# Designing a minibinder against an actinomycete acetyltransferase

How does a small protein cover a surface that mixes charged and oily side chains? Nonpolar groups gain from being shielded from water, while charged groups need either water or a polar partner. This site on an acetyltransferase from Actinomycetes places both kinds side by side.

Target sequence: MPDEFVVRDAALGDLDSVAEIYAHYVEHSVATFDLEVPGIDAWRDRLAELRAMGWPFLVGMLGERVVGYGYVAPWRTRPAYRHTVESSIYLAPDVRGGGHGRRLLDQLLVAAARNGAHEVVAMVTESGNEASIRVHRAAGFRFVGRLREVGYKHGRWIDVNILQAGLPRGT

Starting binder, 75 residues: RRIVWPFRKPGTNIVIAHTARGEFPLDFSRLTEEDIRRFARFAFGDDTDDEDEIEEAYLAARALVRYARRTYFGQ

The two are predicted to dock like this:
């Protein structure tokens, strides 16, 4: 039987795997606008900061292997934005296409809503890949708009799609 | 819900942390370790004598101070 995909809260011991997943996308894609791979201390700081704020940081597991992660973080810093968060979700490249991204995103949205998020924004780079947009739409995101040529990476200008999901309040 | 969200008061060195128990001001021009420990107790600690719980609250408070320094003061 194939290993079941399980979602749980991230722990410090997961962060080497999280960093490895992200490093792939930094080096081999436009899915992130980071140009240099962050060090492990940056991931430890992010986990600690989000946890202290009360925002979820989740990992997706196949057996004992971390194969994905996602978190929400403040969308903008002015106080009126305090109920709006930005989601980030990544899967290991060899496990994409199995429905795992949708399951991780669904659980991330549930956790964000429980902790008081009202709206979630996702910034989805790459103009030619519809897979991430389809996953987000299936989780309840709606397309908001497309920012043209706002990133530059790997010798080309890159668009960013803005998607947004409303979350149930206090239910 | 335990959302702790620090916001800089415009034009000042004051960051207001909004917590489930109310607002806690942090003056980043003269922030001391004792200020951080008072913030930790207010935002994350119950009245507890458990040293591990006190330390966990302190570490959470320091994480938010680090976030605020980077976000609002470029440090």
């Amino acid at each position: 039987m194939p290993d079941e995909f399980v979602v749980r809260d991230a722990a410090l011991g997961d962060l080497d795997s999280v960093a490895e997943i992200y490093a792939h996308y930094v080096e081999h894609s436009v899915a992130t606008f980071d140009l240099e791979v962050p060090g492990i201390d940056a991931w430890r700081d992010r986990l600690a900061e989000l946890r202290a704020m009360g925002w979820p940081f989740l990992v997706g597991m196949l057996g004992e292997r971390v194969v994905g992660y996602g978190y929400v973080a403040p969308w903008r810093t002015r106080p009126a934005y305090r109920h709006t968060v930005e989601s980030s979700i990544y899967l290991a490249p060899d496990v994409r296409g199995g429905g795992h991204g949708r399951r991780l995103l669904d659980q991330l949205l549930v956790a964000a809503a429980r902790n008081g998020a009202h709206e979630v924004v996702a910034m989805v780079t790459e103009s030619g890949n519809e897979a991430s947009i389809r996953v987000h739409r299936a989780a309840g995101f709606r397309f908001v708009g497309r920012l043209r040529e706002v990133g530059y990476k790997h010798g080309r200008w890159i668009d960013v799609n803005i998607l947004q999901a409303g979350l149930p309040r206090g239910t | 819900r335990r959302i702790v969200w620090p916001f800089r008061k415009p034009g000042t060195n004051i960051v207001i942390a909004h917590t489930a128990r109310g607002e806690f001001p942090l003056d980043f021009s003269r922030l001391t370790e004792e200020d951080i420990r008072r913030f930790a107790r207010f935002a994350f600690g119950d009245d507890t004598d458990d040293e591990d719980e006190i330390e966990e609250a302190y570490l959470a408070a320091r994480a938010l101070v680090r976030y605020a320094r980077r976000t609002y003061f470029g440090q």

One target helix carries acidic D45 and E49 alongside nonpolar A48, A52 and M53, and the binder's second helix lies against it. The binder's N-terminal loop and first strand reach toward target W55, T77, P79, R82 and N115.

All structures and binding effects here are model predictions, and experiments might show otherwise. Each step is compared with the reference, meaning the best design so far.

## Step 1: L64I

With L64I in the binder's second helix, predicted affinity rises. Both side chains rest against target A52 and M53, while binder R1 loosens its contact with target N115. Isoleucine branches closer to the backbone than leucine and may fit this nonpolar patch better, although the unchanged partners do not explain the gain. This design becomes the reference.

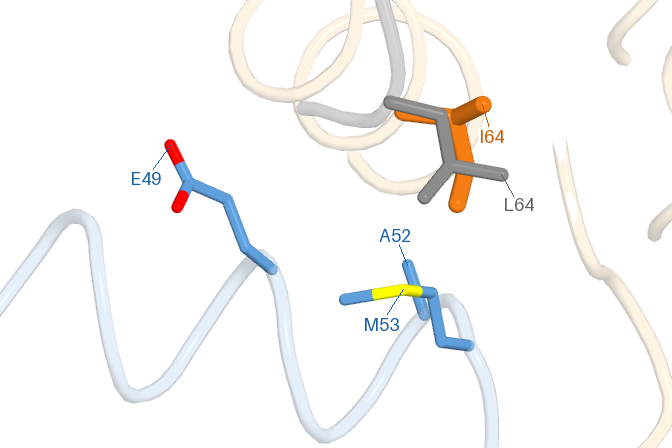
L64I beside target E49, A52 and M53, with the old side chain gray, the new one orange and target residues blue. These views use one predicted model apiece and draw its polar contacts as dashes; only those that persist from model to model count as bonds in the text.

## Step 2: R1D, I64L, R70Y

Together, R1D, I64L and R70Y make predicted binding much weaker. Binder R70 forms a salt bridge with target E49; tyrosine touches and hydrogen-bonds to that glutamate but offers no opposite charge. Binder R1 grazes target R114 and N115, whereas D1 has no lasting partner. I64L undoes the previous gain, and the lost charge pair plausibly adds to the cost. The reference stands.

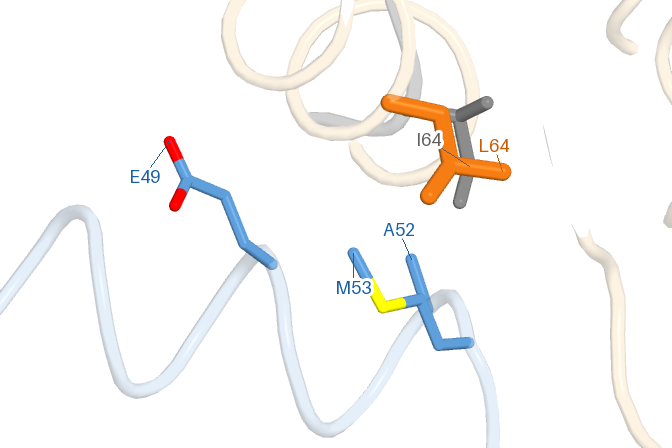
I64L with target E49, A52 and M53.

## Step 3: I64W

The single edit I64W comes out far behind in the prediction. Isoleucine meets both target A52 and M53, but tryptophan meets only A52. A larger hydrophobic group helps only if it fits, and the rigid indole probably cannot settle between these helices. The binder keeps I64.

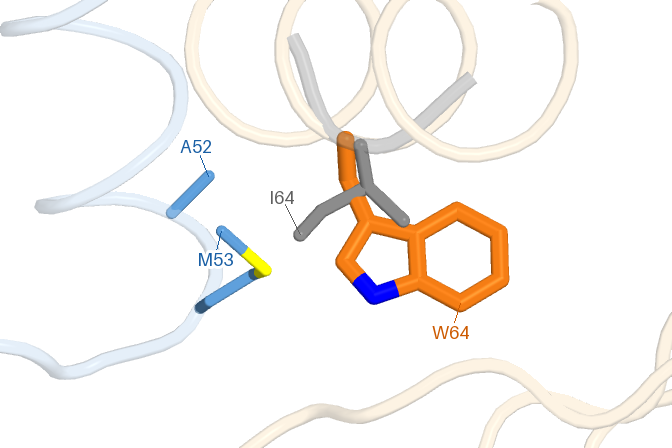
I64W next to target A52 and M53.

## Step 4: Y67R

After Y67R, predicted affinity falls sharply. The tyrosine, on the binder's second helix, lies against target E49 and M53. With arginine the binder cannot be placed reliably, so its new contacts are unknown. A positive charge near glutamate looks attractive, but the ring's broad contact with the target helix seems to matter more. Y67 stays.

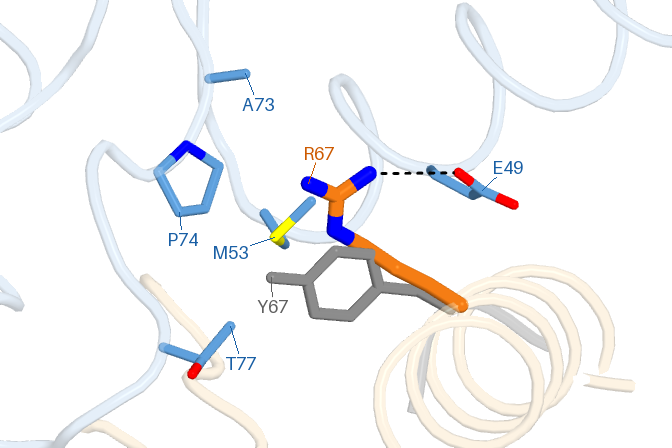
Y67R among target E49, M53, P74 and T77.

## Step 5: R1Y, F44W, R70W

A binder carrying R1Y, F44W and R70W is predicted to bind far more weakly. In the reference, binder R1 skims target R114 and N115, F44 on the binder's first helix touches target A52, and binder R70 pairs with target E49. The variant has no dependable binding geometry. Added bulk and lost charge are both possible causes, and all three edits are dropped.

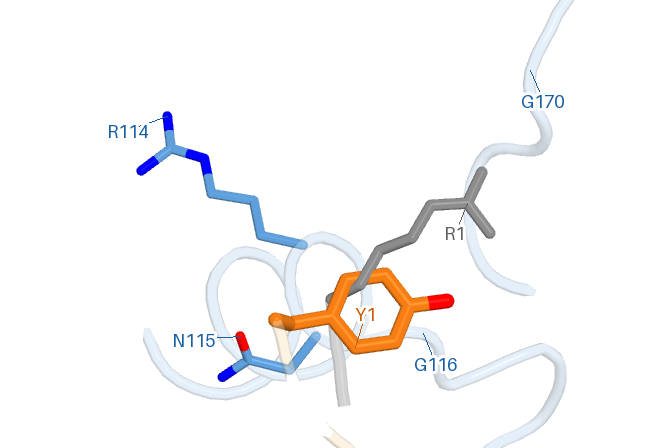
R1Y near target R114, N115 and G116.

## Step 6: R1G, F7S, Y67D

The modelled interface deteriorates badly with R1G, F7S and Y67D. Besides shortening the loosely engaged first residue, these edits remove the binder rings that meet target P79 (from F7) and target E49 and M53 (from Y67). The new arrangement is too uncertain to read. Binder D67 might be repelled by the acidic target helix, but its effect is not isolated. The reference is unchanged.

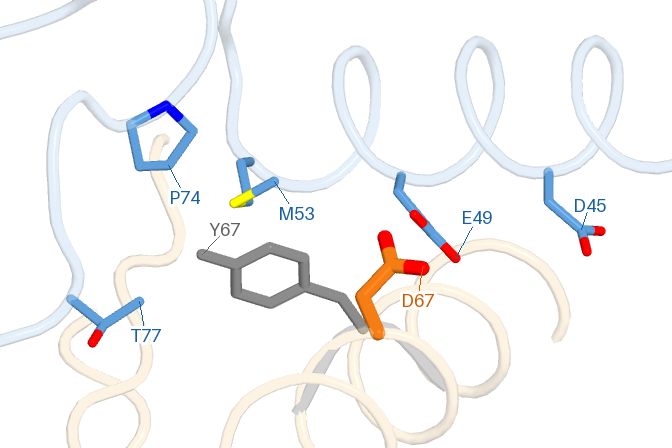
Y67D, with the variant laid onto the earlier design's pose, near target D45, E49 and M53.

## Step 7: F7M, F44L, A60G

Combining F7M, F44L and A60G lowers predicted affinity steeply. Binder M7 keeps the phenylalanine's contact with target P79 and also reaches target R82. However, binder L44 loses hold of target A52, and binder Y72 loses its hydrogen bond to the backbone of target T77. Binder position 60 only brushes A52 either way, though glycine tends to destabilize helices. Lost packing or a looser helix could be responsible, and none of the edits is kept.

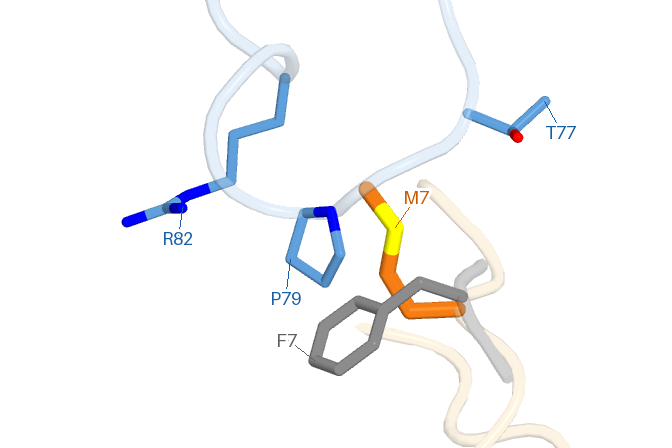
F7M with target T77, P79 and R82.

## Step 8: I3R, P6I, Y72F

Together, I3R, P6I and Y72F make predicted binding stronger. In the reference, binder I3 only grazes target M53. Arginine instead lies against target W55 and hydrogen-bonds to the backbone of target R82, a role suited to its long chain and flat, hydrogen-donating tip.

Binder I6 lightly touches target T77, where proline had no stable contact. Binder F72 stays against T77 but gives up the tyrosine's hydrogen bond. The arginine contacts offer a plausible explanation, but credit belongs to the set, and all three edits enter the reference.

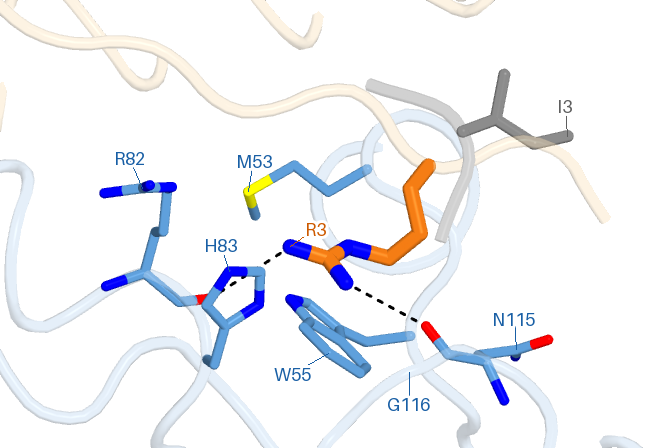
I3R among target M53, W55, R82 and N115.

## Step 9: V4I, A63S, Y67Q

The variant with V4I, A63S and Y67Q comes out far behind in the prediction. Beforehand, binder V4 shares a backbone hydrogen bond with target M53, binder A63 sits against target A48 and E49, and binder Y67 covers target E49 and M53. Afterward, no trustworthy placement emerges. Making the helix face more polar may spoil its packing, though V4I could also contribute. The edits are discarded.

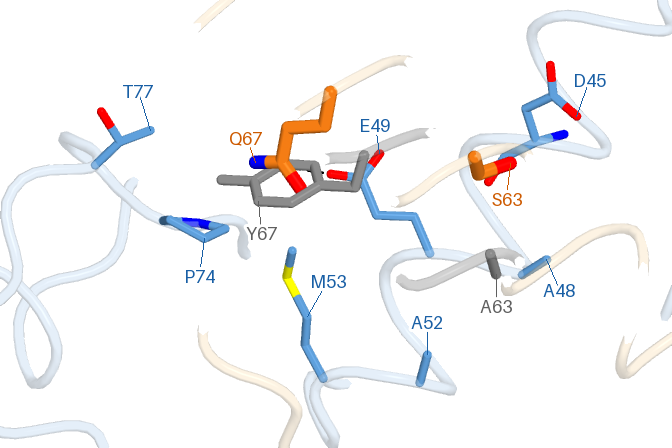
Y67Q and A63S opposite target A48, E49, A52 and M53.

## Step 10: T48S

T48S leaves predicted affinity about the same. Neither threonine nor serine at this binder loop position engages the target consistently, so a conservative exchange presumably has little to disturb. The reference retains T48.

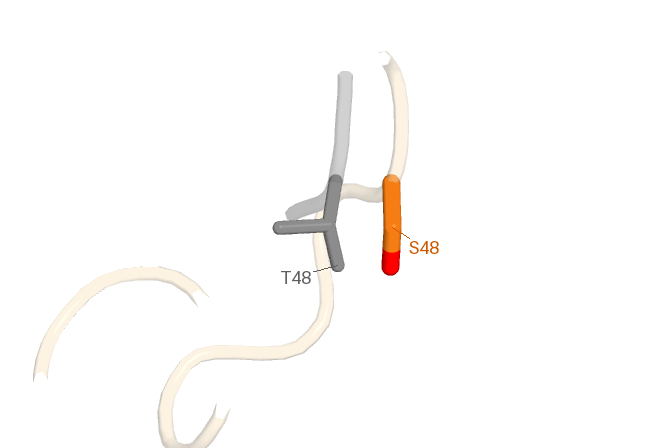
T48S, with no target residue close enough to be drawn.

## Step 11: F7E, E51D, T71V

With F7E, E51D and T71V, the design is predicted to bind more tightly. Binder position 7 still touches target P79, binder position 71 still touches target T77, and binder position 51 remains without a regular partner. The new contact is elsewhere, between binder W5 and target P79. Tryptophan stacks well on proline, and removing the nearby phenylalanine may give it room, but no edit is tested alone. All three are carried forward.

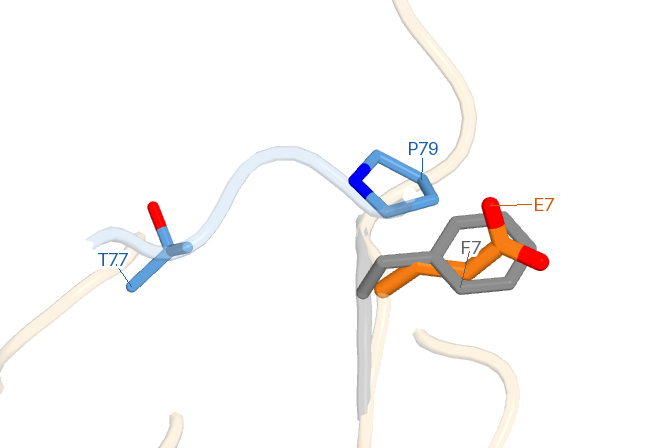
F7E beside target T77 and P79.

## Step 12: V4L, W5R, E7A

Predicted binding is much weaker after V4L, W5R and E7A. In the reference, this binder segment bonds to the backbone of target M53 through V4, covers target P79 and R82 with W5, and meets P79 with E7. The variant's position on the target is unresolved. Replacing the indole with a positive charge near target R82 is a reasonable suspect, although the other edits cannot be excluded. The reference holds.

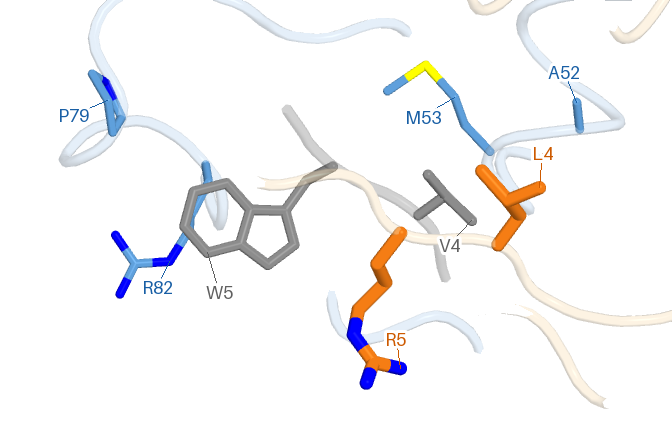
V4L and W5R with target A52, M53, P79 and R82.

## Step 13: R3E, A63F, F72Y

Under R3E, A63F and F72Y, predicted affinity falls a long way. Binder R3 contacts target W55, N115 and the R82 backbone, binder A63 faces target A48 and E49, and binder F72 meets target T77. The variant yields no reliable complex for comparison. Glutamate cannot donate arginine's hydrogen bond, and phenylalanine may crowd the target helix, so several causes are possible. Nothing is retained.

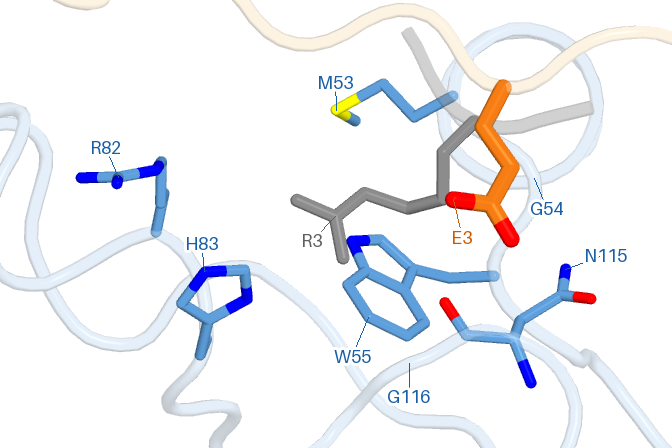
R3E, with the variant laid onto the earlier design's pose, near target W55, R82 and N115.

## Step 14: R2K, F44Y, A63P

The modelled interface deteriorates with R2K, F44Y and A63P. Binder K2 skims target M53 and G54 just as arginine does. Binder Y44 stays on target A52 and adds a hydrogen bond to its backbone, while binder P63 reaches A52 as well as target A48 and E49. These added contacts do not explain the loss. Proline lacks the backbone NH that a helix needs and may distort the binder. The reference stays in place.

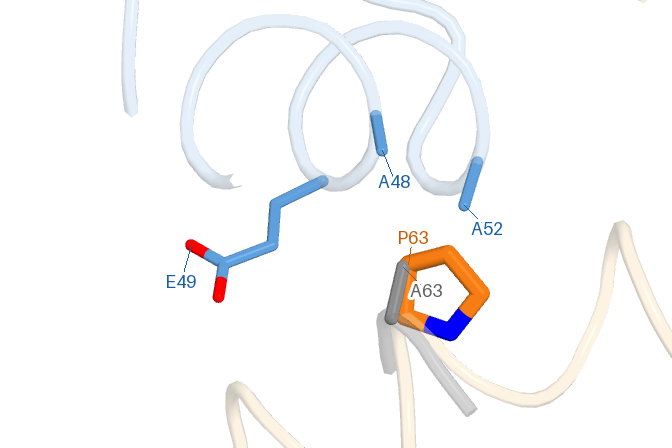
A63P facing target A48, E49 and A52.

## Step 15: A63M

On its own, A63M gives much weaker predicted binding. Methionine touches target A48 and E49 as alanine does, but binder R66 loses its salt bridge to E49. The longer side chain probably intrudes on that neighboring charge pair, which illustrates how an edit can keep its own partners and still harm others. A63 remains.

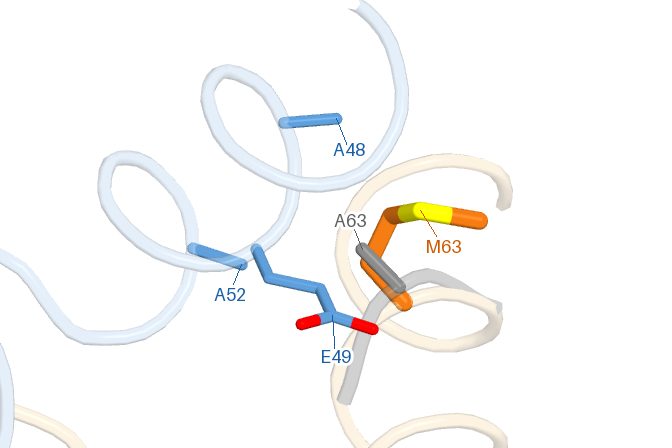
A63M against target A48, E49 and A52.

## Step 16: R2Q, R3F, E7K

R2Q, R3F and E7K put the design far behind in the prediction. Binder Q2 adds faint contacts with target A52 and N115 to those with M53 and G54, and binder K7 still meets target P79. Binder F3 lies against target W55, R82 and H83, but lacks the arginine's backbone hydrogen bond and N115 contact. Binder F72 also leaves target T77. These losses may outweigh the new packing, and the edits are set aside.

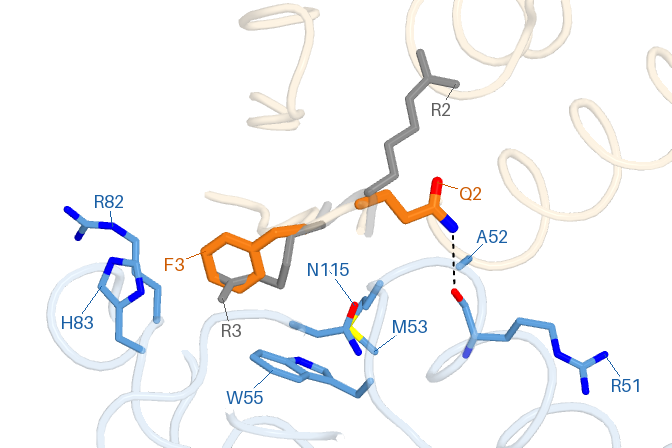
R3F and R2Q near target M53, W55, R82, H83 and N115.

## The resulting design

The best design is the reference from step 11, carrying I3R, P6I, F7E, E51D, L64I, T71V and Y72F. Its predicted binding is much stronger than that of the starting binder.

Final sequence: RRRVWIERKPGTNIVIAHTARGEFPLDFSRLTEEDIRRFARFAFGDDTDDDDEIEEAYLAARAIVRYARRVFFGQ

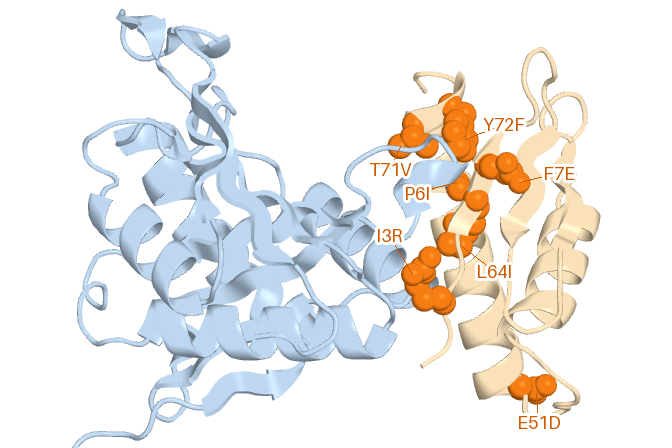
The whole final complex, with the target pale blue, the binder pale orange and side chains that differ from the start as orange spheres.

## What this target asks of a binder

Along the target helix, the predictions favor close nonpolar packing bordered by positive charge. Single edits support a small alanine at binder position 63 against target A48 and E49, isoleucine at 64 against target A52 and M53, and tyrosine at 67 over target E49 and M53. With less direct evidence, they favor binder R66 and R70 opposite the acidic target D45 and E49, and binder F44 on target A52.

Across the rest of the site, the favored binder uses R3 to reach target W55 and the R82 backbone, the backbone of V4 to pair with target M53, and W5 to cover target P79 and R82. Binder E7 also meets P79, and nonpolar binder V71 and F72 rest on target T77. These preferences come from grouped edits and are less certain individually.

The predictions argue against bulky side chains at binder positions 63 and 64 and against giving up the ring at 67. More tentatively, they disfavor glycine or proline within the second helix, and replacing binder R3, W5, F44 or R70.